Shaping a minibinder for an Enterococcus prebacteriocin

The target, prebacteriocin from Enterococcus (possibly a single domain of it): MSKEKVTLMMDQLSIAYADEQVAAISELQDMLLNAAQELEKTDDTGLVAANLTGKIAIYSLGHHNQVPIAVSTLYYQIKRDAEKYKGIAITAMMVPVWGIL

The starting binder, 84 residues long: NVSKETILNIGFQIDVIRIMIAKNKGGGYSEEVYKLVDKFLESYSEEELIKETESLIKDLLNNYDVSDDIKEQLEKLLKIVESA

Predicted starting complex, target first:
């Protein structure tokens, strides 16, 4: 796995973690911190992205789609890496969503 | 025009449905993610989630003028939802 991808994802996580709205919500702070810890441990951007996007989706649906913009931004940034994870066909989902905008 | 919030909502719903499918077909996510989905579905009916997502995709297909490429991708997503 490229160290450039790990460095990029770690930077993306750090930016979202520093966001003021995220800092006010312990569940989101824990979610992002746990993802960063797993990324450091495994260097597996695909697996980390798959799990994190899943957690963000569950959180968002459980909170009336009220998610800080920093978190929805992170979601889009890492979605490509999530699609490389075995057993997930996420690419088909992301293209129509982005293309409509 | 479709709002960014609506597009994100469809994406979130599709992700939860894919986790549900992956759980039944032998993995692809961590056990923590599967436990979170199970907890979510205690208060949000699996059948209602699938129906709502299907309805949103059909609404996009029927009521918006989208390119052929987008239409093809929405039809693929609809098949995924219907297979859940």
């Amino acid at each position: 796995m490229s160290k450039e991808k790990v460095t990029l994802m770690m930077d993306q996580l750090s930016i979202a973690y520093a966001d003021e709205q995220v800092a006010a919500i312990s569940e989101l702070q824990d979610m992002l911190l746990n993802a960063a810890q797993e990324l450091e441990k495994t260097d597996d951007t695909g697996l980390v992205a798959a799990n994190l996007t899943g957690k963000i989706a569950i959180y968002s649906l459980g909170h009336h789609n009220q998610v800080p913009i920093a978190v929805s931004t992170l979601y889009y940034q890492i979605k490509r890496d999530a699609e490389k994870y075995k057993g997930i066909a996420i690419t088909a989902m992301m293209v129509p969503v982005w293309g409509i905008l | 025009n479709v709002s960014k919030e609506t597009i994100l909502n469809i994406g979130f719903q599709i992700d939860v449905i894919r986790i549900m499918i992956a759980k039944n077909k032998g993995g692809g996510y961590s056990e923590e993610v599967y436990k979170l989905v199970d907890k979510f579905l205690e208060s949000y009916s699996e059948e209602e989630l699938i129906k709502e997502t299907e309805s949103l995709i059909k609404d996009l297909l029927n009521n918006y003028d989208v390119s052929d490429d987008i239409k093809e991708q929405l039809e693929k997503l609809l098949k995924i939802v219907e297979s859940a």

The site centres on a target helix that presents small residues (Ala50, Gly54, Ala57) beside larger hydrophobic ones (Ile58, Leu61). The binder covers it with helices 1 and 2 and their connecting loop, while binder Asp15 and Glu32 pair with target Lys79 and Lys55, respectively. All structures here are computer models, and the effects on binding are predicted from them, not measured. Each design is compared with the parent sequence, meaning the best one so far.

1. Problem: What does Ile7 to Leu, in binder helix 1, do? Solution: It is expected to enhance affinity greatly. Ile7 lies against target Val97 and Leu101, and leucine keeps only Leu101. Elsewhere, binder Gly27 gains a backbone hydrogen bond to target Lys86, and binder Lys76 meets target Ile90. Leucine suits a helix better than beta-branched isoleucine and may help the whole binder settle. This becomes the parent sequence.

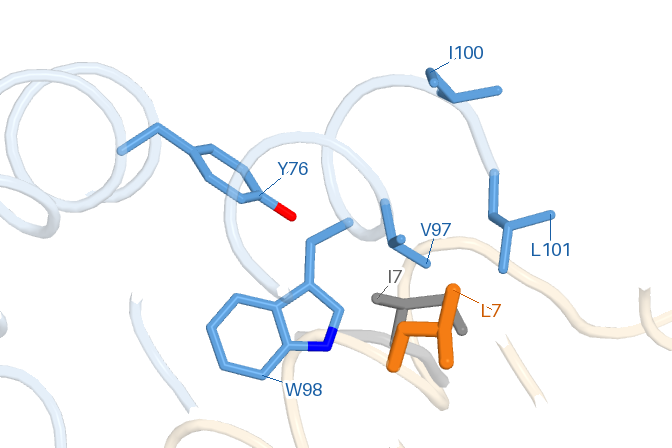
Ile7 to Leu, with the old side chain gray, the new one orange and target residues, including Val97 and Leu101, blue. Throughout, dashed lines are the polar contacts of just the one model drawn; the description keeps to bonds found in a majority of the models.

2. Problem: How do Asn9 to Gln and Arg18 to Glu in helix 1 fare with Gln73 to Ile in helix 4? Solution: Together they are expected to enhance affinity, and all are carried forward. Position 18 trades a salt bridge with target Glu83 and a hydrogen bond to target Thr91 for a salt bridge with target Lys86. Gln9 retains the hydrogen bond to target Asn65, and Ile73 the contact with target Met93 and Met94. Binder Gly28 gains a backbone hydrogen bond to target Tyr85, while binder Val16 and Ile19 lose some packing. The new charge pair may help, but no substitution can be credited alone.

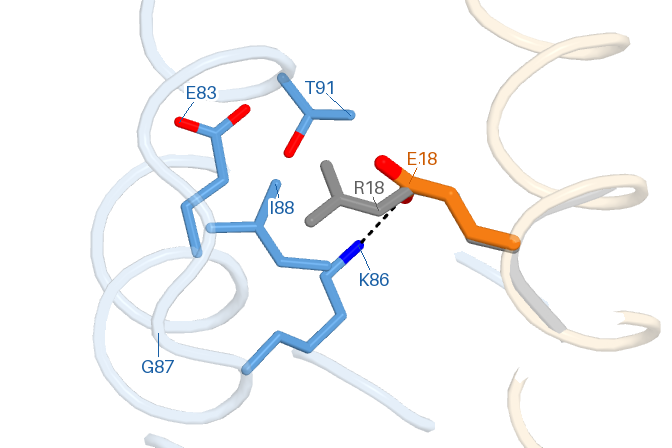
Arg18 to Glu, near target Glu83, Lys86 and Thr91.

3. Problem: Does Asp69 to Glu in helix 4 matter? Solution: Predicted affinity stays about the same. Neither acid holds a lasting contact with the target, and a little added packing by binder Asp15 and Leu36 makes no evident difference. The parent sequence stays.

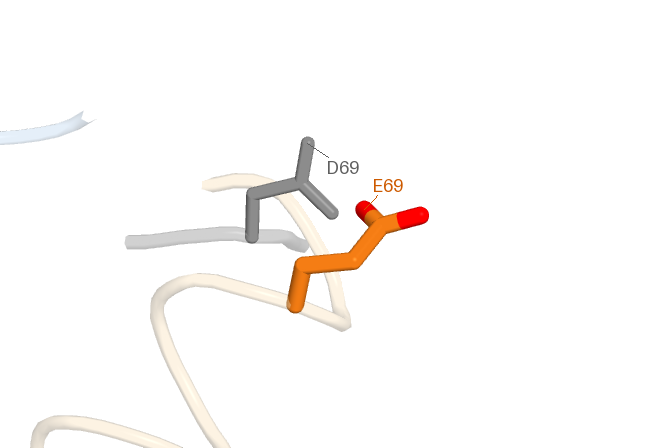
Asp69 to Glu, with no target residue near enough to draw.

4. Problem: What follows from Asp15 to Leu in helix 1, Tyr29 to Phe in the loop and Val33 to Thr in helix 2? Solution: A large reduction in affinity is expected, and the set is dropped. In the parent sequence, Asp15 bonds to target Tyr75 and Lys79, Tyr29 rests on target Ala50 and Lys86, and Val33 on target Asn51 and Lys55. The variant cannot be placed reliably, so its contacts are unknown. Losing the charge at 15 is one plausible cause.

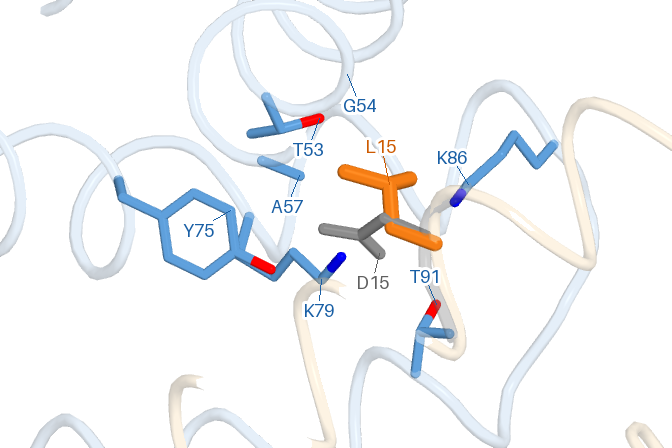
Asp15 to Leu, overlaid on the earlier design's pose, near target Ala57, Tyr75 and Lys79.

5. Problem: How does helix 1 take Leu7 to Phe, Leu8 to Phe and Ile14 to Glu? Solution: The trio is expected to reduce affinity sharply and is not kept. Position 7, which by now has a backbone hydrogen bond to target Trp98, exchanges it for contact with target Val97. Position 8 leaves target Tyr76 and Trp98 for Ser72, and position 14 loses a faint touch on target Thr91. The binder shifts and helix 4 sheds contacts, perhaps because the rings need more room.

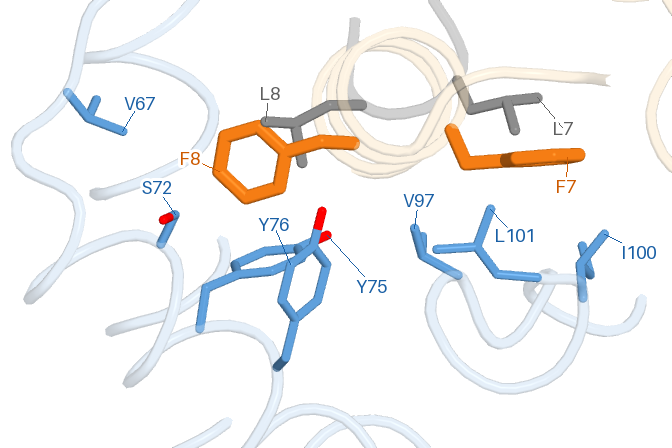
Leu7 to Phe and Leu8 to Phe, near target Ser72, Tyr76 and Val97.

6. Problem: What about Glu5 to Arg and Leu7 to Asp in helix 1, plus Leu36 to Gln in helix 2? Solution: Expected affinity falls, so the parent sequence stands. The binder moves, and Asp7 only grazes target Gly99, without the bond to target Trp98. Position 5 loses its slight contact with target His64, and position 36 slides from target Lys55 to Ile58. A charge beside the hydrophobic stretch around target Trp98 may be costly, though it is not tested alone.

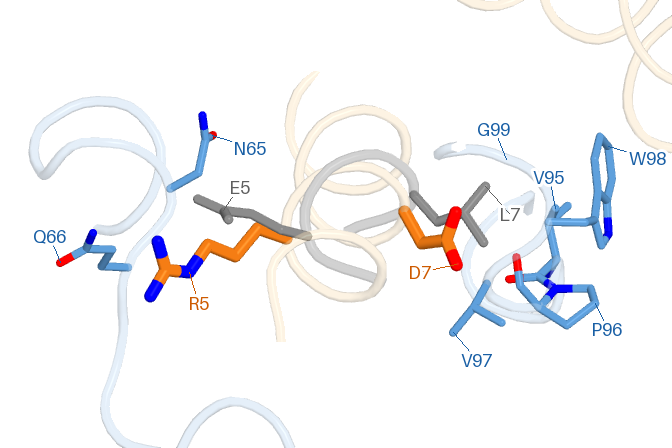
Leu7 to Asp and Glu5 to Arg, with target Asn65, Trp98 and Gly99.

7. Problem: What is the effect of Lys76 to Ile in helix 4? Solution: Affinity is expected to be essentially unchanged. Both side chains lean on target Ile90, suggesting that lysine's carbon chain already supplies the hydrophobic contact. Lys76 remains.

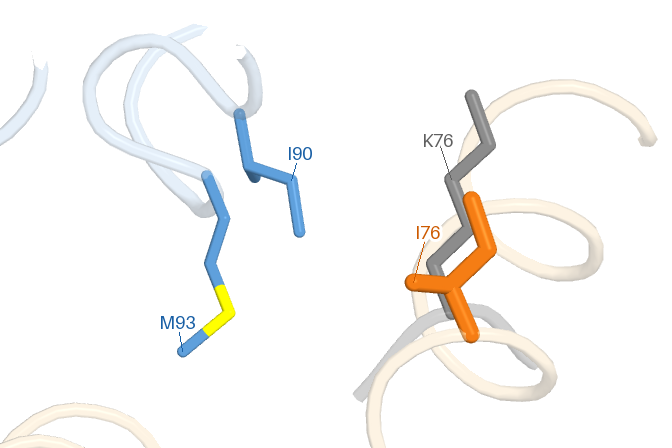
Lys76 to Ile, beside target Ile90 and Met93.

8. Problem: How does Leu77 to Glu, also in helix 4, compare? Solution: This substitution is expected to enhance affinity and joins the parent sequence. Leu77 touches target Ile90, whereas Glu77 has no consistent partner here. Binder Leu8 picks up target Tyr75, and binder Ile73 lets go of target Met93. These contacts do not readily explain the gain.

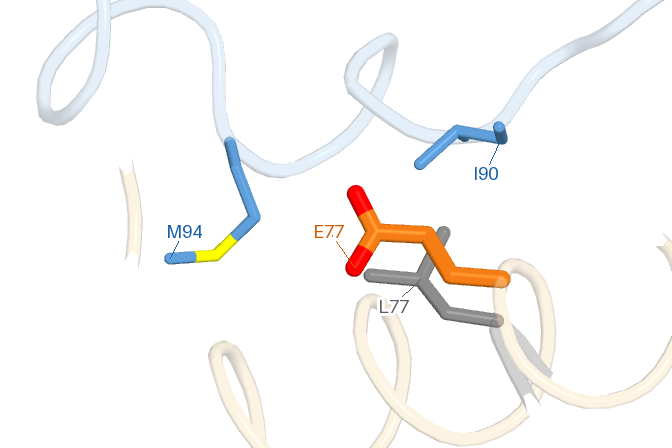
Leu77 to Glu, near target Ile90 and Met94.

9. Problem: With Glu77 in place, what does Asp69 to Glu do? Solution: Again, no real change in affinity is predicted. The longer side chain now brushes target Val97, apparently too lightly to matter, and Asp69 is retained.

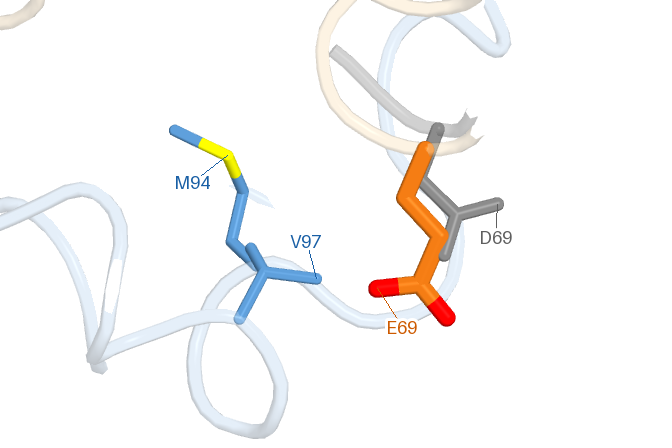
Asp69 to Glu, with target Met94 and Val97.

10. Problem: What happens with Glu77 to Val? Solution: It is expected to reduce affinity greatly, so Glu77 stays. Valine reaches target Ile90, Met93 and Met94 where glutamate has no firm contact, so the added packing does not account for the result. Since both leucine and valine trail glutamate, the position seems to favor a polar or charged side chain.

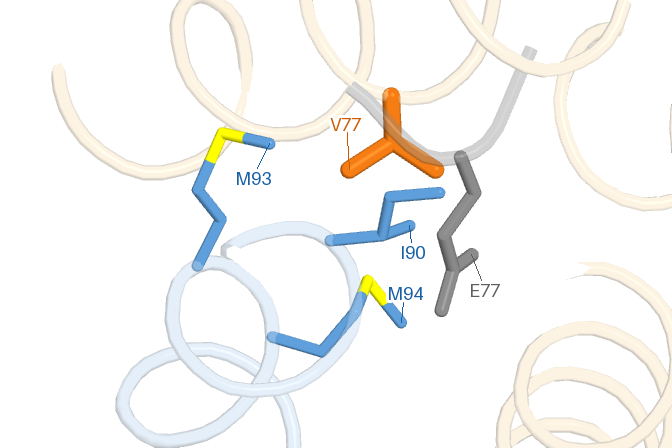
Glu77 to Val, beside target Ile90, Met93 and Met94.

11. Problem: Does Ile73 to Leu in helix 4 make a difference? Solution: Modelled affinity holds roughly level. In this parent sequence Ile73 has no persistent contact with the target, and leucine finds none either, which may be why the branching matters little. Ile73 is kept.

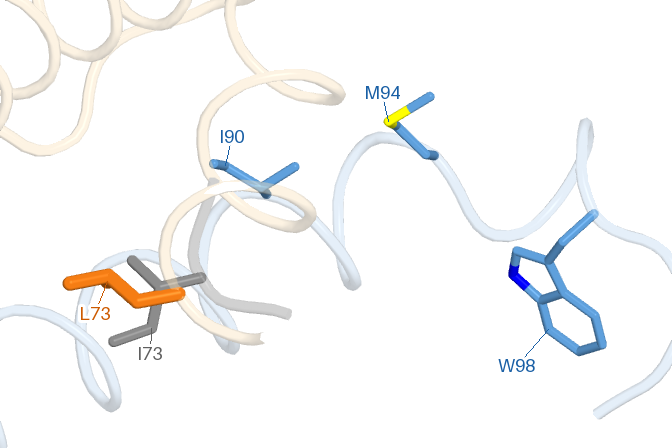
Ile73 to Leu, with target Ile90, Met94 and Trp98.

12. Problem: What comes of Ile19 to Tyr, Leu36 to Phe and Ile70 to Tyr, in helices 1, 2 and 4? Solution: Affinity is expected to drop steeply, and the design is set aside. In the parent sequence, Ile19 skims target Gly54, Leu36 sits against target Ile58, and Ile70 has no regular partner. No dependable binding arrangement emerges for the variant. Rings at 19 or 36 may crowd the target helix, but the effects cannot be separated.

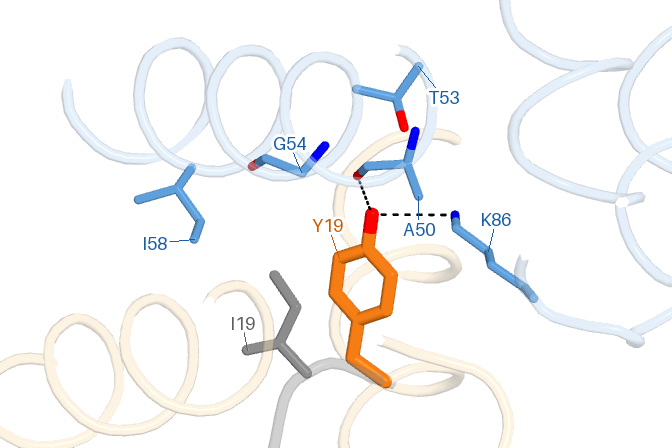
Ile19 to Tyr, near target Ala50, Gly54 and Ile58.

13. Problem: How do Leu8 to Arg and Gln9 to Lys in helix 1 combine with Gly28 to Ile in the loop? Solution: They are expected to leave affinity much as it is, and are not adopted. Arg8 keeps target Tyr76 but loses target Tyr75, and Lys9 still meets target Asn65. Ile28 preserves the backbone hydrogen bond to target Tyr85 and adds packing against target Tyr85, Lys86 and Ala89. Gains and losses may cancel.

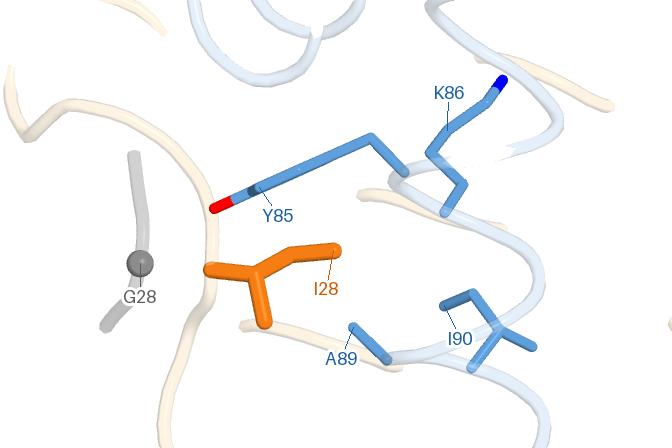
Gly28 to Ile, beside target Tyr85, Lys86 and Ala89.

14. Problem: Where does Glu72 to Tyr in helix 4 lead? Solution: Predicted affinity is about equal, and Glu72 stays. Tyrosine reaches target Met93 where glutamate has no stable contact, but this peripheral patch seems to offer little reward.

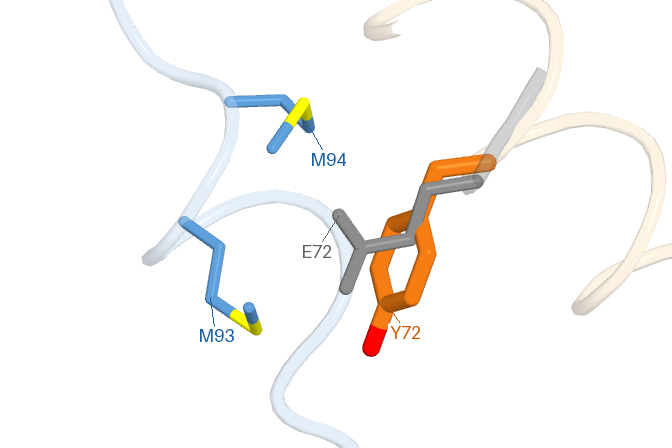
Glu72 to Tyr, near target Met93 and Met94.

15. Problem: How does the loop respond to Tyr29 to Arg? Solution: Reduced affinity is expected, so Tyr29 is retained. Arginine still lies against target Ala50 and Lys86, but it brings a positive charge close to that lysine. The binder shifts, and its Leu8 loses target Tyr75. Repulsion between like charges is a likely cause.

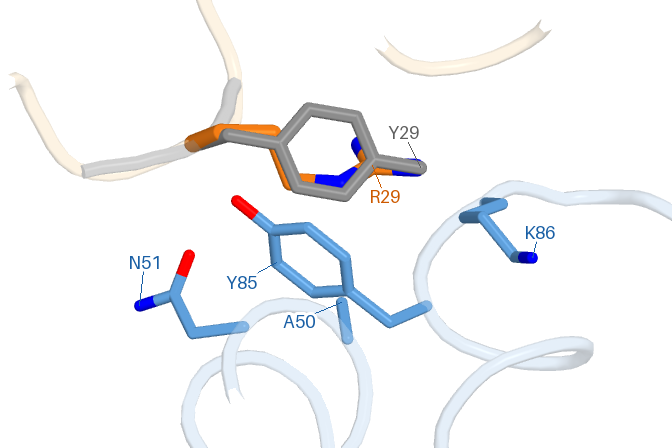
Tyr29 to Arg, with target Ala50 and Lys86.

16. Problem: What does Asp15 to Met in helix 1 do? Solution: It is expected to reduce affinity severely and is discarded. Asp15 hydrogen-bonds to target Tyr75 and by now forms salt bridges with target Lys79 and Lys86. Methionine loses these and lies against target Thr53, Gly54 and Ala57. As the binder repositions, its Glu18 switches from target Lys86 to Lys79, and its Gly28 loses the bond to target Tyr85. Hydrophobic contact apparently cannot replace this polar anchor.

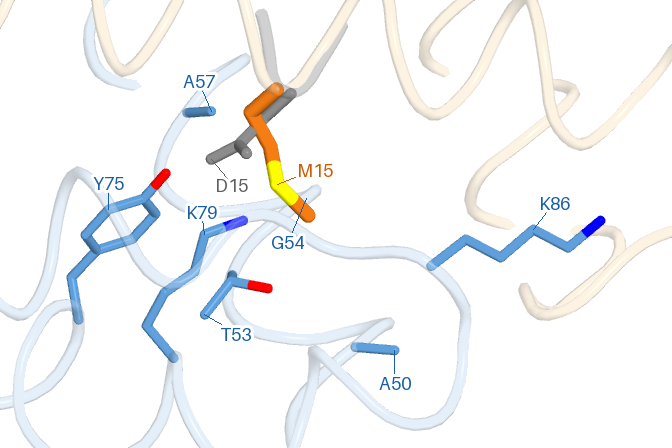
Asp15 to Met, among target Ala57, Tyr75, Lys79 and Lys86.

17. Problem: How does Gln9 to Val in helix 1 fare? Solution: Valine is expected to enhance affinity and is kept. Gln9 now touches target Asn65 without a hydrogen bond, and Val9 preserves that touch. Binder Val16 also gains contact with target Ala57, Ile58 and Leu61, so the shorter side chain may let helix 1 seat more closely.

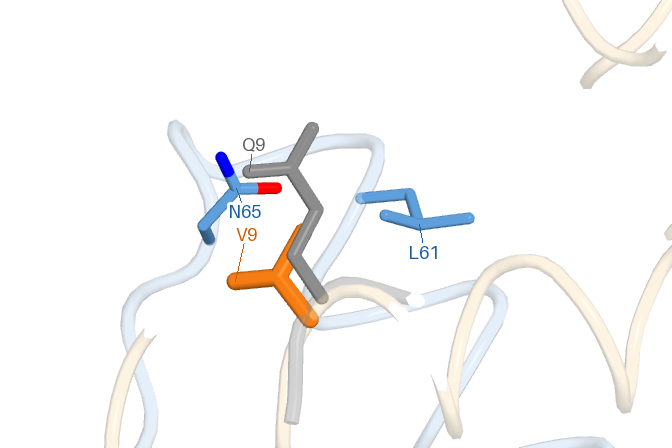
Gln9 to Val, near target Leu61 and Asn65.

The best sequence overall is design 17: NVSKETLLVIGFQIDVIEIMIAKNKGGGYSEEVYKLVDKFLESYSEEELIKETESLIKDLLNNYDVSDDIKEILEKELKIVESA

It differs from the start by Ile7 to Leu, Asn9 to Val, Arg18 to Glu, Gln73 to Ile and Leu77 to Glu. Its interface is modelled with confidence, and its predicted affinity is far higher.

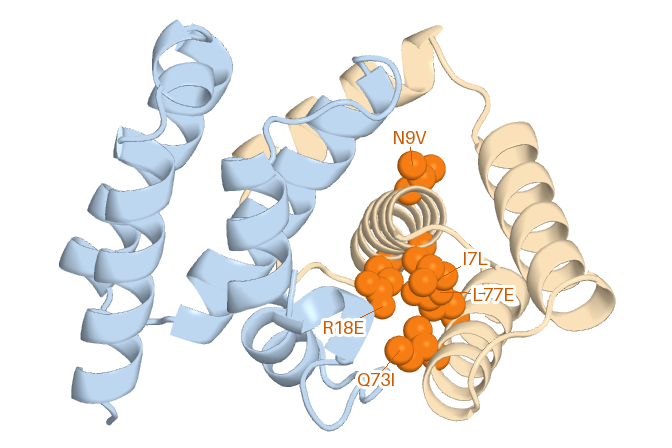
The final complex, with the target pale blue, the binder pale orange and side chains that differ from the start as orange spheres.

The predictions favor a binder with a hydrophobic face over target Ala57, Ile58 and Leu61, supplied here by Phe12, Val16, Leu36, Val37 and Phe40. Beside it they favor acids facing the target's lysines: binder Asp15 above all, with Glu18 at target Lys86 and Glu32 at target Lys55. Early in helix 1, leucine suits position 7, by target Trp98, and compact valine suits position 9. In the loop, uncharged Tyr29 fits beside target Lys86, while binder Gly28 and Ser30 make backbone hydrogen bonds to target Tyr85 and Asn51. Helix 4, including Glu77, ends up against target Ile90, yet position 77 does better with glutamate than with leucine or valine.

The predictions argue against a hydrophobic residue at 15 or a positive charge at 29. Less certainly, because these changes come in groups, they disfavor a charge at 7 and aromatic rings at 7, 8, 19 or 36. Extra packing around target Met93 and Met94 brings no predicted benefit.